Client: The target is an archaeal Halobacterial output domain-containing protein, possibly just one domain of it. The site spans a strand and nearby helices and loops.

Target sequence: MEADELQEMLEANGELMVAVADFDQPLELHLHDAEIDEESVRLELTDGVLTFEIDAVTGAWQHTHSLADLGLE

Starting minibinder: MRYKVYRVEGDKFIYVETLTSKEVREKYPSGPSMVVDKKNPKLFNALMRALKNPKMRKKLAEFLEAKNGIFYVAISEDGNKVQLSPRPKHQ

Predicted complex (target, then binder):
Amino acid sequence: MEADELQEMLEANGELMVAVADFDQPLELHLHDAEIDEESVRLELTDGVLTFEIDAVTGAWQHTHSLADLGLE
Amino acid sequence: MRYKVYRVEGDKFIYVETLTSKEVREKYPSGPSMVVDKKNPKLFNALMRALKNPKMRKKLAEFLEAKNGIFYVAISEDGNKVQLSPRPKHQ
């Protein structure tokens, strides 16, 4: 996924769910707690910081209902 | 990379245009939307199955906040990436 694509989605929605390779659950990105650059995403969490490669992002969608509610699980 | 864009309308999947990646982002708004890469095969395959089912297309249209149940699907020419959008920006 491209960094400017992800940034645009995050800005449009305020909150964004992302699927990241090697994570077994989607991550929630919040506009004010995520820093997206060309190579990586830095996500501030309650008890730490999580960093992952932008290339590891395999999906993104608006934060609304779970994937089960959409029949996608 | 180029994308074939389709309008989904009821049980119809209507080819609209072929655009570059940049043109897709400029013309089709980022939210509400959904983007999935085939590197996530479980989600990708589930989404492609849902797009073939008229009942699930209705749920996807509601998720996208699409007007009249009409939404847009951009599929990369290599078939590895899909984006759902509610409407083109110029409309």

How do they meet?

Consultant: All structures and effects on binding here are a prediction model's presumably sensible guesses, not measurements. Binder V35 and D37 pair backbones with target A60 and T58. Binder M34, L43, A46, L47 and F63 cover a patch including target W61, L70 and L72, while binder R25 and K81 form salt bridges to the target's acidic N-terminal region. This design is our first reference, meaning the best so far, on which each round builds.

Client: Round 1 is G31→P + S33→Y. The glycine grazes target A12 and N13, and the serine grazes M9 and A60 to Q62.

Consultant: Predicted binding is weaker. P31 rests on target A12 and Y33 on M9, but binder S30 loses M9. Either mutation could be distorting this loop.

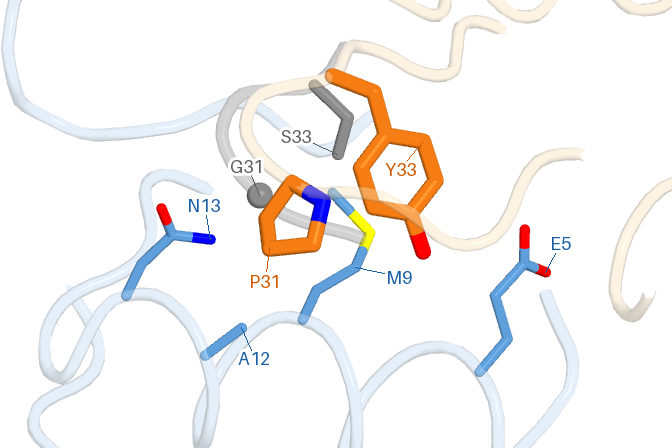
G31→P + S33→Y near target M9, A12 and N13, with old side chains gray, new ones orange and target residues blue. In every panel, a dashed line is a polar contact in that particular model; some don't hold up in repeat predictions, and the text doesn't count them.

Client: What about R25→E + N40→D? R25 forms salt bridges with target E2 and D4, and N40 hydrogen-bonds to T58.

Consultant: The pair is expected to reduce affinity greatly, and the binder cannot be placed reliably. Added negative charge probably repels this acidic target, though neither mutation can be blamed alone.

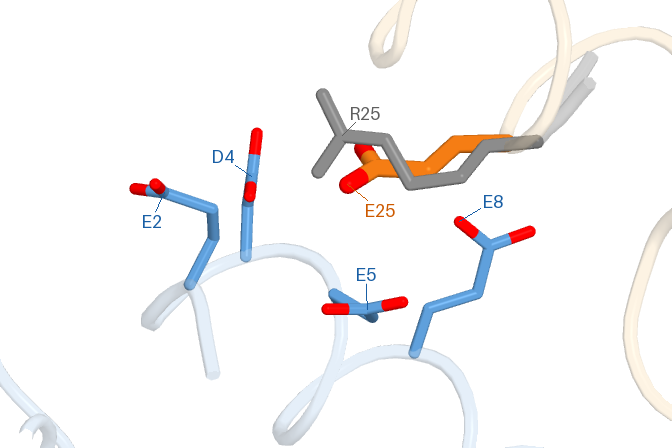
R25→E beside target E2, D4, E5 and E8.

Client: And N40→T alone, changing that hydrogen-bond partner of target T58?

Consultant: It ranks worse, and the binding geometry is uncertain. Threonine can hydrogen-bond too, but may lack the reach of asparagine's amide.

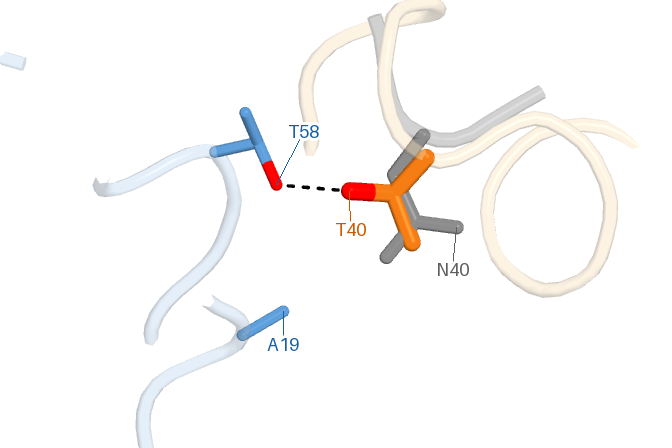
N40→T with target A19 and T58.

Client: Round 4 is V36→E, in the pairing strand, where valine only brushes target T58 and G59.

Consultant: This is predicted to be very damaging. No dependable pose emerges, so contacts cannot explain it. Valine favors strands and may hold this one in shape.

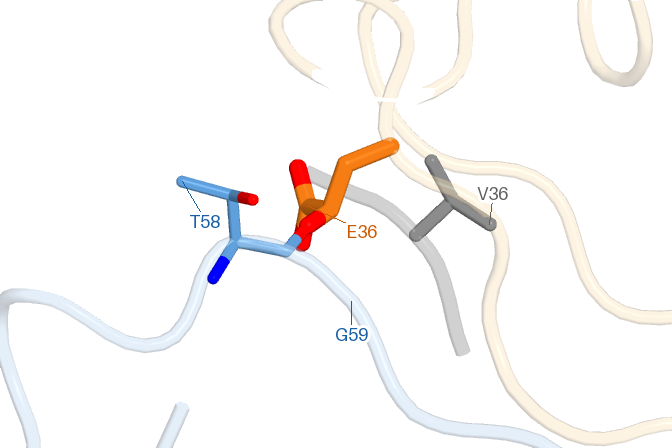
V36→E near target T58 and G59.

Client: L47→G removes a side chain in the binder's second helix that touches target L72. What follows?

Consultant: Predicted binding is far weaker, with no trustworthy arrangement of the complex. Glycine likely both empties the hydrophobic contact and loosens the helix.

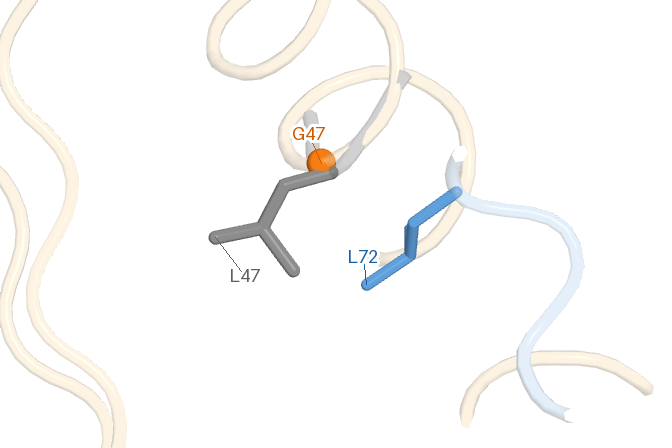
L47→G with target L72.

Client: Round 6 is D37→E. The aspartate lies against target T58 and pairs with its backbone.

Consultant: This is expected to enhance affinity and becomes the reference. E37 keeps those contacts, touches target M1 and hydrogen-bonds to its backbone. The extra methylene probably lets the same charge reach the target's N-terminus.

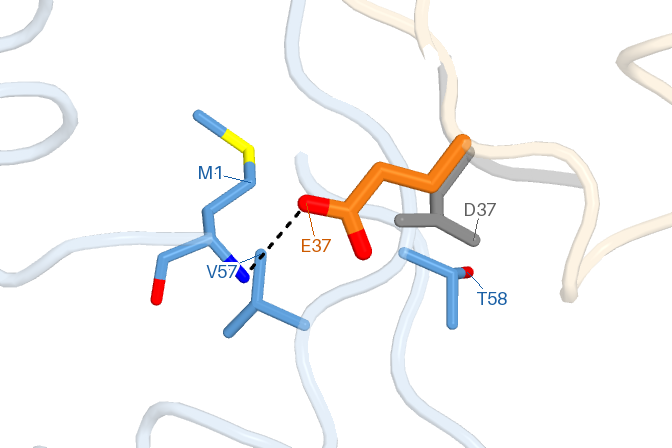
D37→E among target M1, V57 and T58.

Client: How about F63→I, in the binder's third helix? F63 contacts target W61, Q62, T64 and L70, with a backbone hydrogen bond to Q62.

Consultant: It ranks worse. I63 touches only target H65 and L70, although binder M56 gains L70. A compact branched side chain seems unable to span the surface that the ring covers.

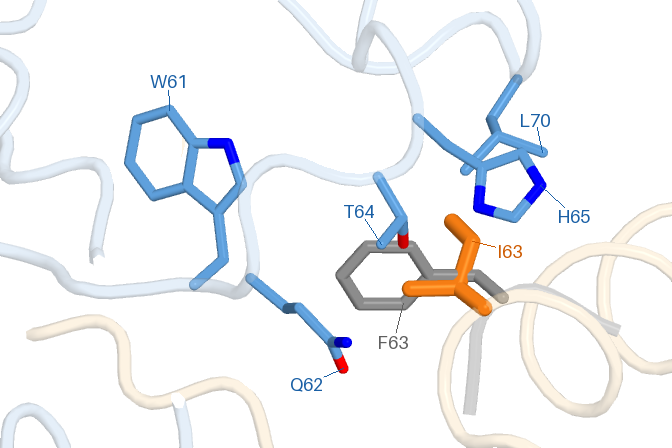
F63→I with target W61, Q62, T64, H65 and L70.

Client: Round 8 is K39→I. This loop lysine leans on target T58 and hydrogen-bonds to the D55 backbone.

Consultant: The mutation is predicted to impair binding. Isoleucine still meets target T58, but its side chain cannot donate a hydrogen bond, which likely accounts for the loss.

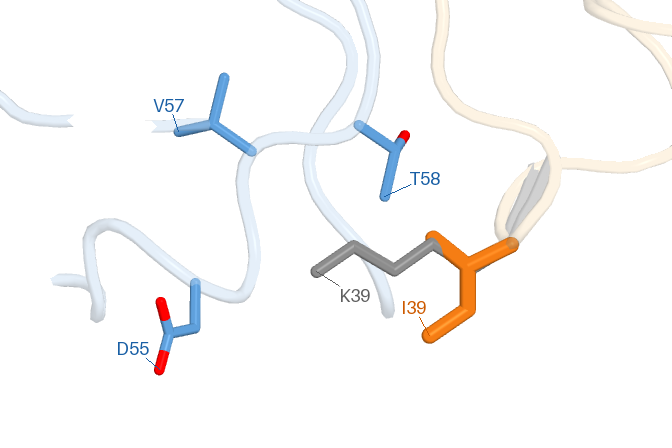
K39→I beside target D55, V57 and T58.

Client: What does A46→V do, where alanine sits against target L72?

Consultant: It is expected to reduce affinity sharply. V46 touches target L72, but binder L43 and L47 both lose it. The added bulk apparently pushes that leucine out of a shared pocket.

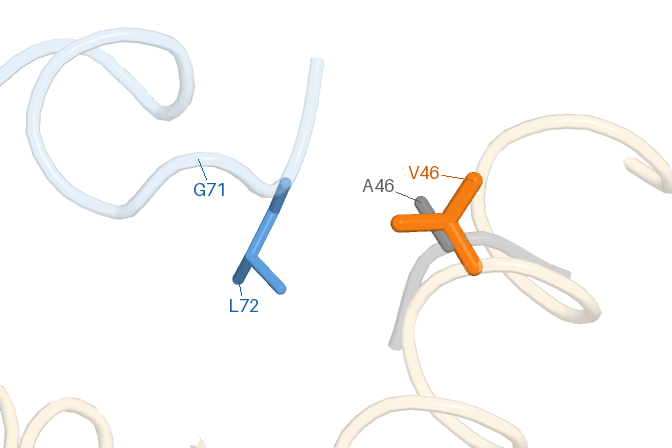
A46→V near target G71 and L72.

Client: Round 10 is P29→L, at a loop proline with no consistent target contact.

Consultant: Predicted binding is stronger, so L29 joins E37 in the reference. It lies on target E5, E8 and M9, probably covering the methionine and the glutamates' nonpolar stems. The surroundings shift too: binder G31 takes over from S30 in hydrogen-bonding to target N13, and binder S21 bonds to target E2, while binder S30 and P32 lose packing contacts.

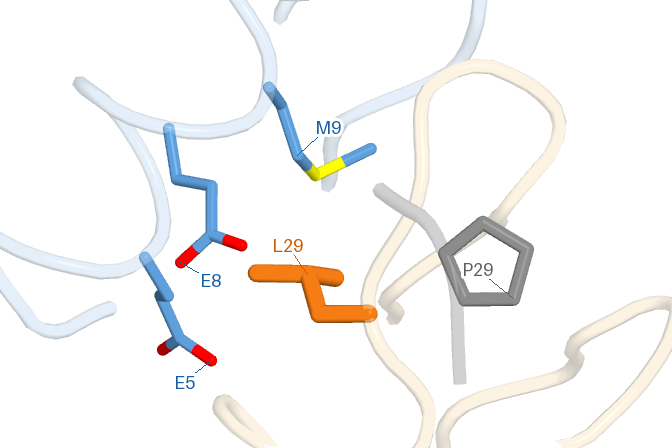
P29→L with target E5, E8 and M9.

Client: And L60→F + E65→G? L60 contacts target L70, while E65 skims Q62.

Consultant: Together they are predicted to be advantageous, and both enter the reference. F60 spans target L70 and L72, and G65 makes no lasting contact. Binder L47 gains target L72 and binder F63 gains T64, though some contacts go, including the salt bridge from binder R25 to target D4. Fuller hydrophobic packing is a plausible reason, but so is removing a negative charge, and the two cannot be separated.

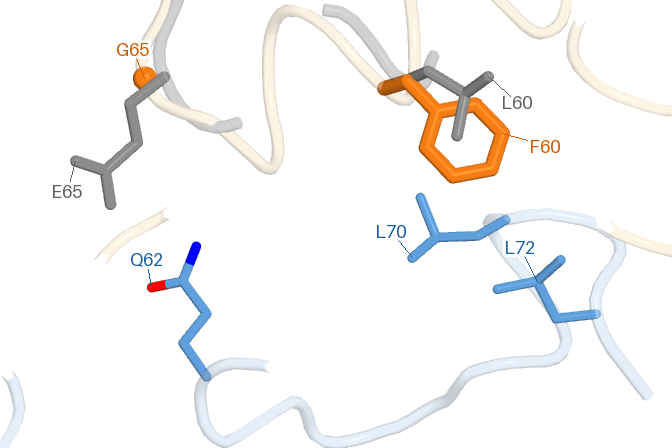
L60→F + E65→G near target Q62, L70 and L72.

Client: Round 12 is S33→N + L43→I. S33 lightly touches target M9 and A60 to Q62, and L43 rests on W61 and L72.

Consultant: This ranks far worse. N33 remains marginal, while I43 loses target L72 and hardly reaches W61. Branching close to the backbone may fit this pocket poorly, although N33 could contribute.

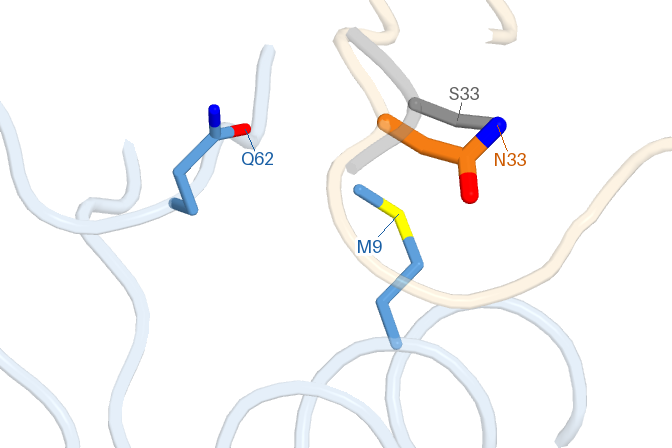
S33→N beside target M9 and Q62.

Client: What about P32→I + F63→W? P32 grazes target N13 and Q62, and F63 covers W61, Q62, T64 and L70.

Consultant: The combination is predicted to be damaging. I32 settles on target Q62, but W63 exchanges Q62 and T64 for H65 and loses the backbone hydrogen bond. The larger ring may sit less well, or the loop may miss proline's stiffness.

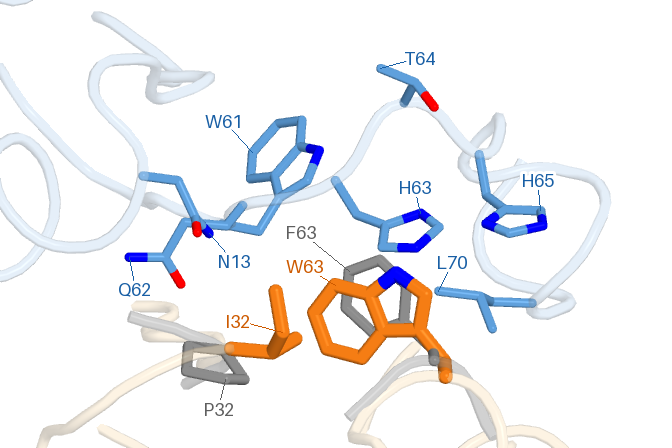
P32→I + F63→W with target N13, W61, Q62, T64, H65 and L70.

Client: Round 14 is G31→Y. The glycine's backbone hydrogen-bonds to target N13.

Consultant: Predicted binding is much weaker. That bond disappears and tyrosine scarcely meets target N13, while contacts gained elsewhere do not compensate. The loop probably needs glycine's small size or backbone freedom, which would also fit round 1.

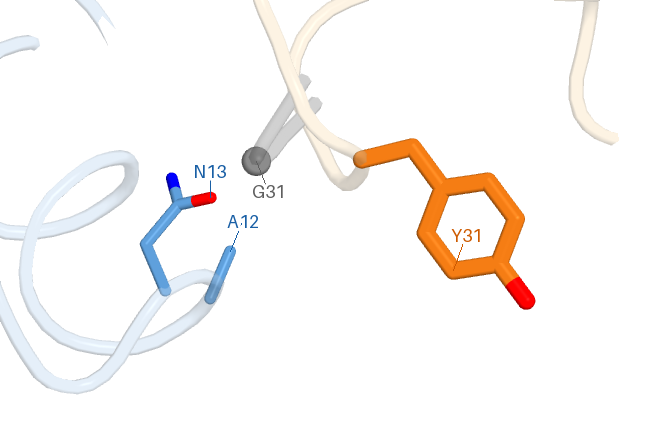
G31→Y near target A12 and N13.

Client: And L64→R, where leucine has only a glancing contact with target Q62?

Consultant: It ranks worse. R64 just brushes target H65. Despite gains elsewhere, binder M56, F60 and F63 lose target L70, L72 and W61, respectively, suggesting that the leucine helps position its helix.

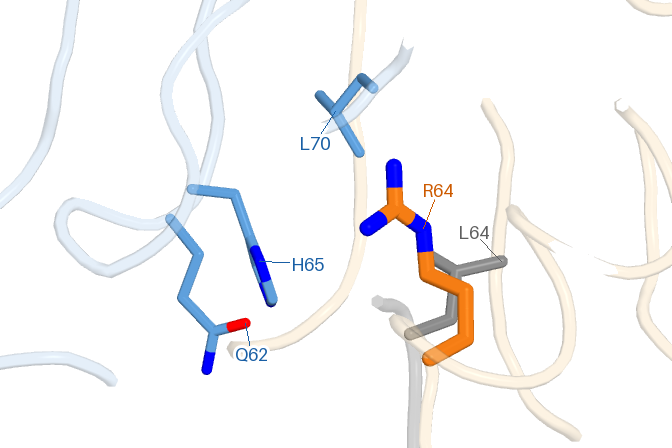
L64→R with target Q62, H65 and L70.

Client: Round 16 is F63→L, replacing the ring that lies over target W61, Q62, T64 and L70.

Consultant: It is expected to reduce affinity. L63 contacts target H65 and L70, and its backbone hydrogen bond moves from Q62 to H65. As with isoleucine, hydrophobicity alone seems insufficient.

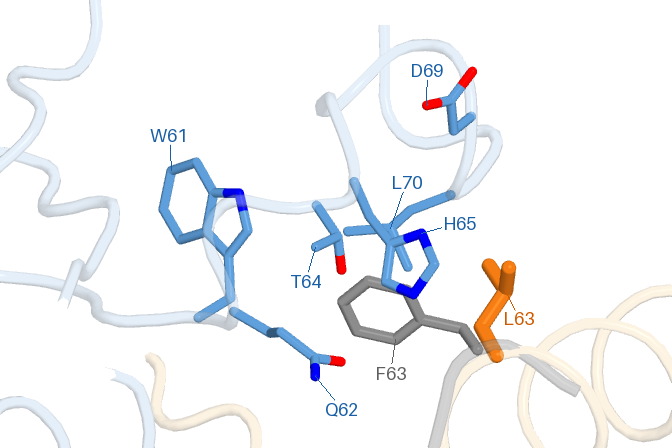
F63→L among target W61, Q62, T64, H65 and L70.

Client: How does L43→F fare? The leucine touches target W61 and L72.

Consultant: Predicted binding is weaker. F43 keeps both partners, so the contacts leave this unexplained. The ring may simply fit less comfortably.

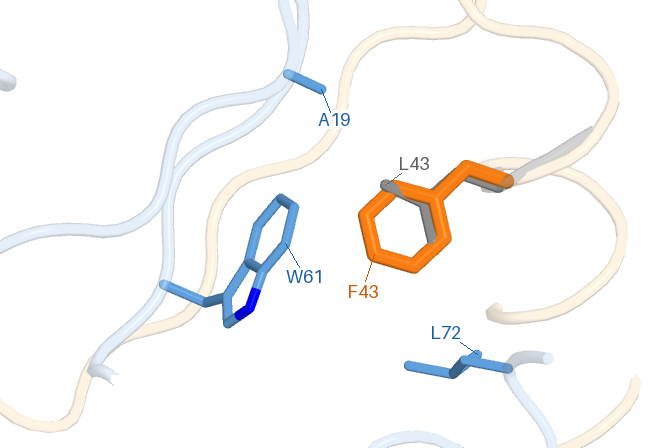
L43→F beside target A19, W61 and L72.

Client: Round 18 is E37→I + F63→W. E37 hydrogen-bonds to the backbones of target M1 and T58, and F63 spans W61, Q62, T64 and L70.

Consultant: The pair is predicted to impair binding. I37 retains packing and strand pairing but loses the bond to target M1. W63 keeps its bond to target Q62 this time, yet again shifts its packing from Q62 and T64 to H65. Either change could be responsible.

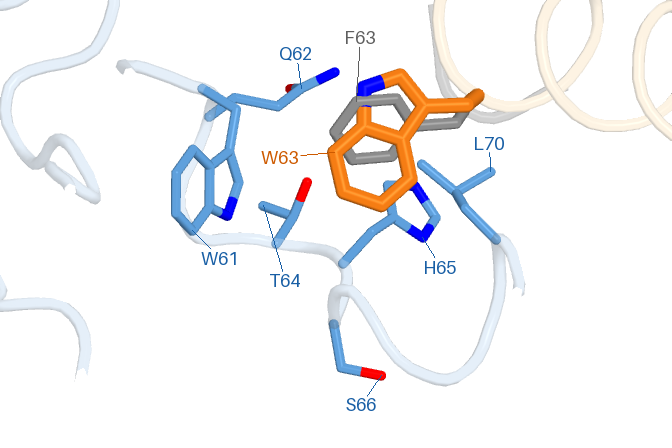
F63→W with target W61, Q62, T64, H65 and L70.

Client: And E37→L + L47→A? E37 engages target M1 and T58, while L47 meets L72.

Consultant: This ranks worse. L37 stays against target M1 and T58 without the side-chain hydrogen bond, A47 hardly reaches target L72, and binder M56 loses target L70. Both the missing bond and the thinner packing may matter.

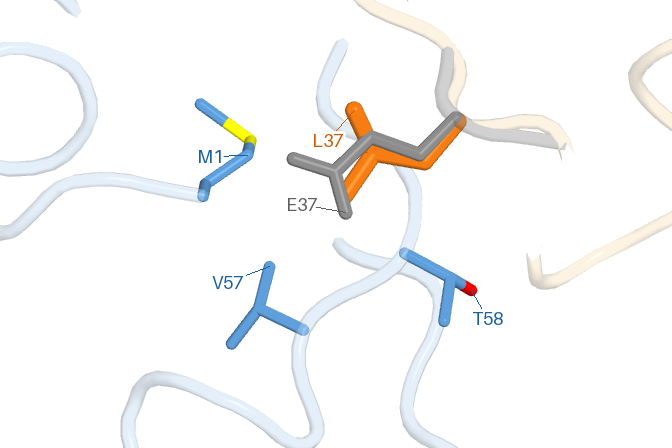
E37→L near target M1, V57 and T58.

Client: Which design is best overall?

Consultant: The reference from round 11, carrying P29→L + D37→E + L60→F + E65→G. It ranks far better than the start, and its interface is predicted with confidence.

Final sequence: MRYKVYRVEGDKFIYVETLTSKEVREKYLSGPSMVVEKKNPKLFNALMRALKNPKMRKKFAEFLGAKNGIFYVAISEDGNKVQLSPRPKHQ

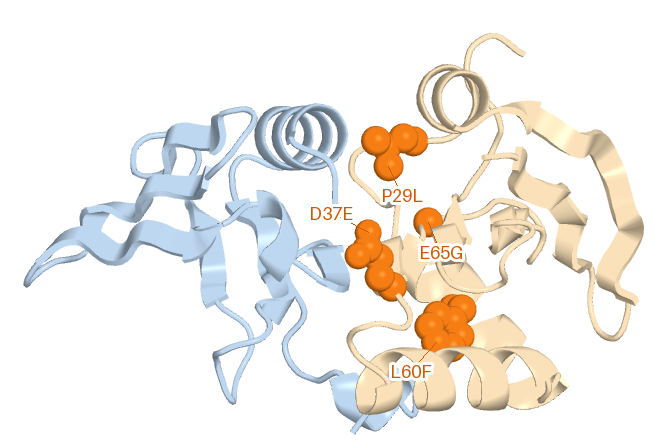
The final complex, with the target pale blue, the binder pale orange and side chains that differ from the start as orange spheres.

Client: So what does this target want from a binder?

Consultant: The predictions favor a strand that pairs with target T58 and A60, with valine kept at binder position 36. Around it they favor polar side chains with enough reach: binder E37 for the backbone of target M1, K39 for that of D55, and N40 for T58.

Over target W61, L70 and L72, they favor closely fitted hydrophobic residues. Alongside binder M34 and M56, that means leucines at 43 and 47, a small alanine at 46 and phenylalanine at 63, with L64 probably in support. Phenylalanine at 60 is favored too, though seen only together with G65. Along the target's first helix, the preferred design has binder L29 for packing, G31 for a backbone hydrogen bond, and positive R25, K81 and K89 beside the acidic residues.

The predictions argue against added bulk at binder positions 31 and 46, shortening 47, reshaping 43 or 63, and trading hydrogen-bonding side chains for purely hydrophobic ones. They also disfavor new negative charge at 36, or at 25 and 40 together.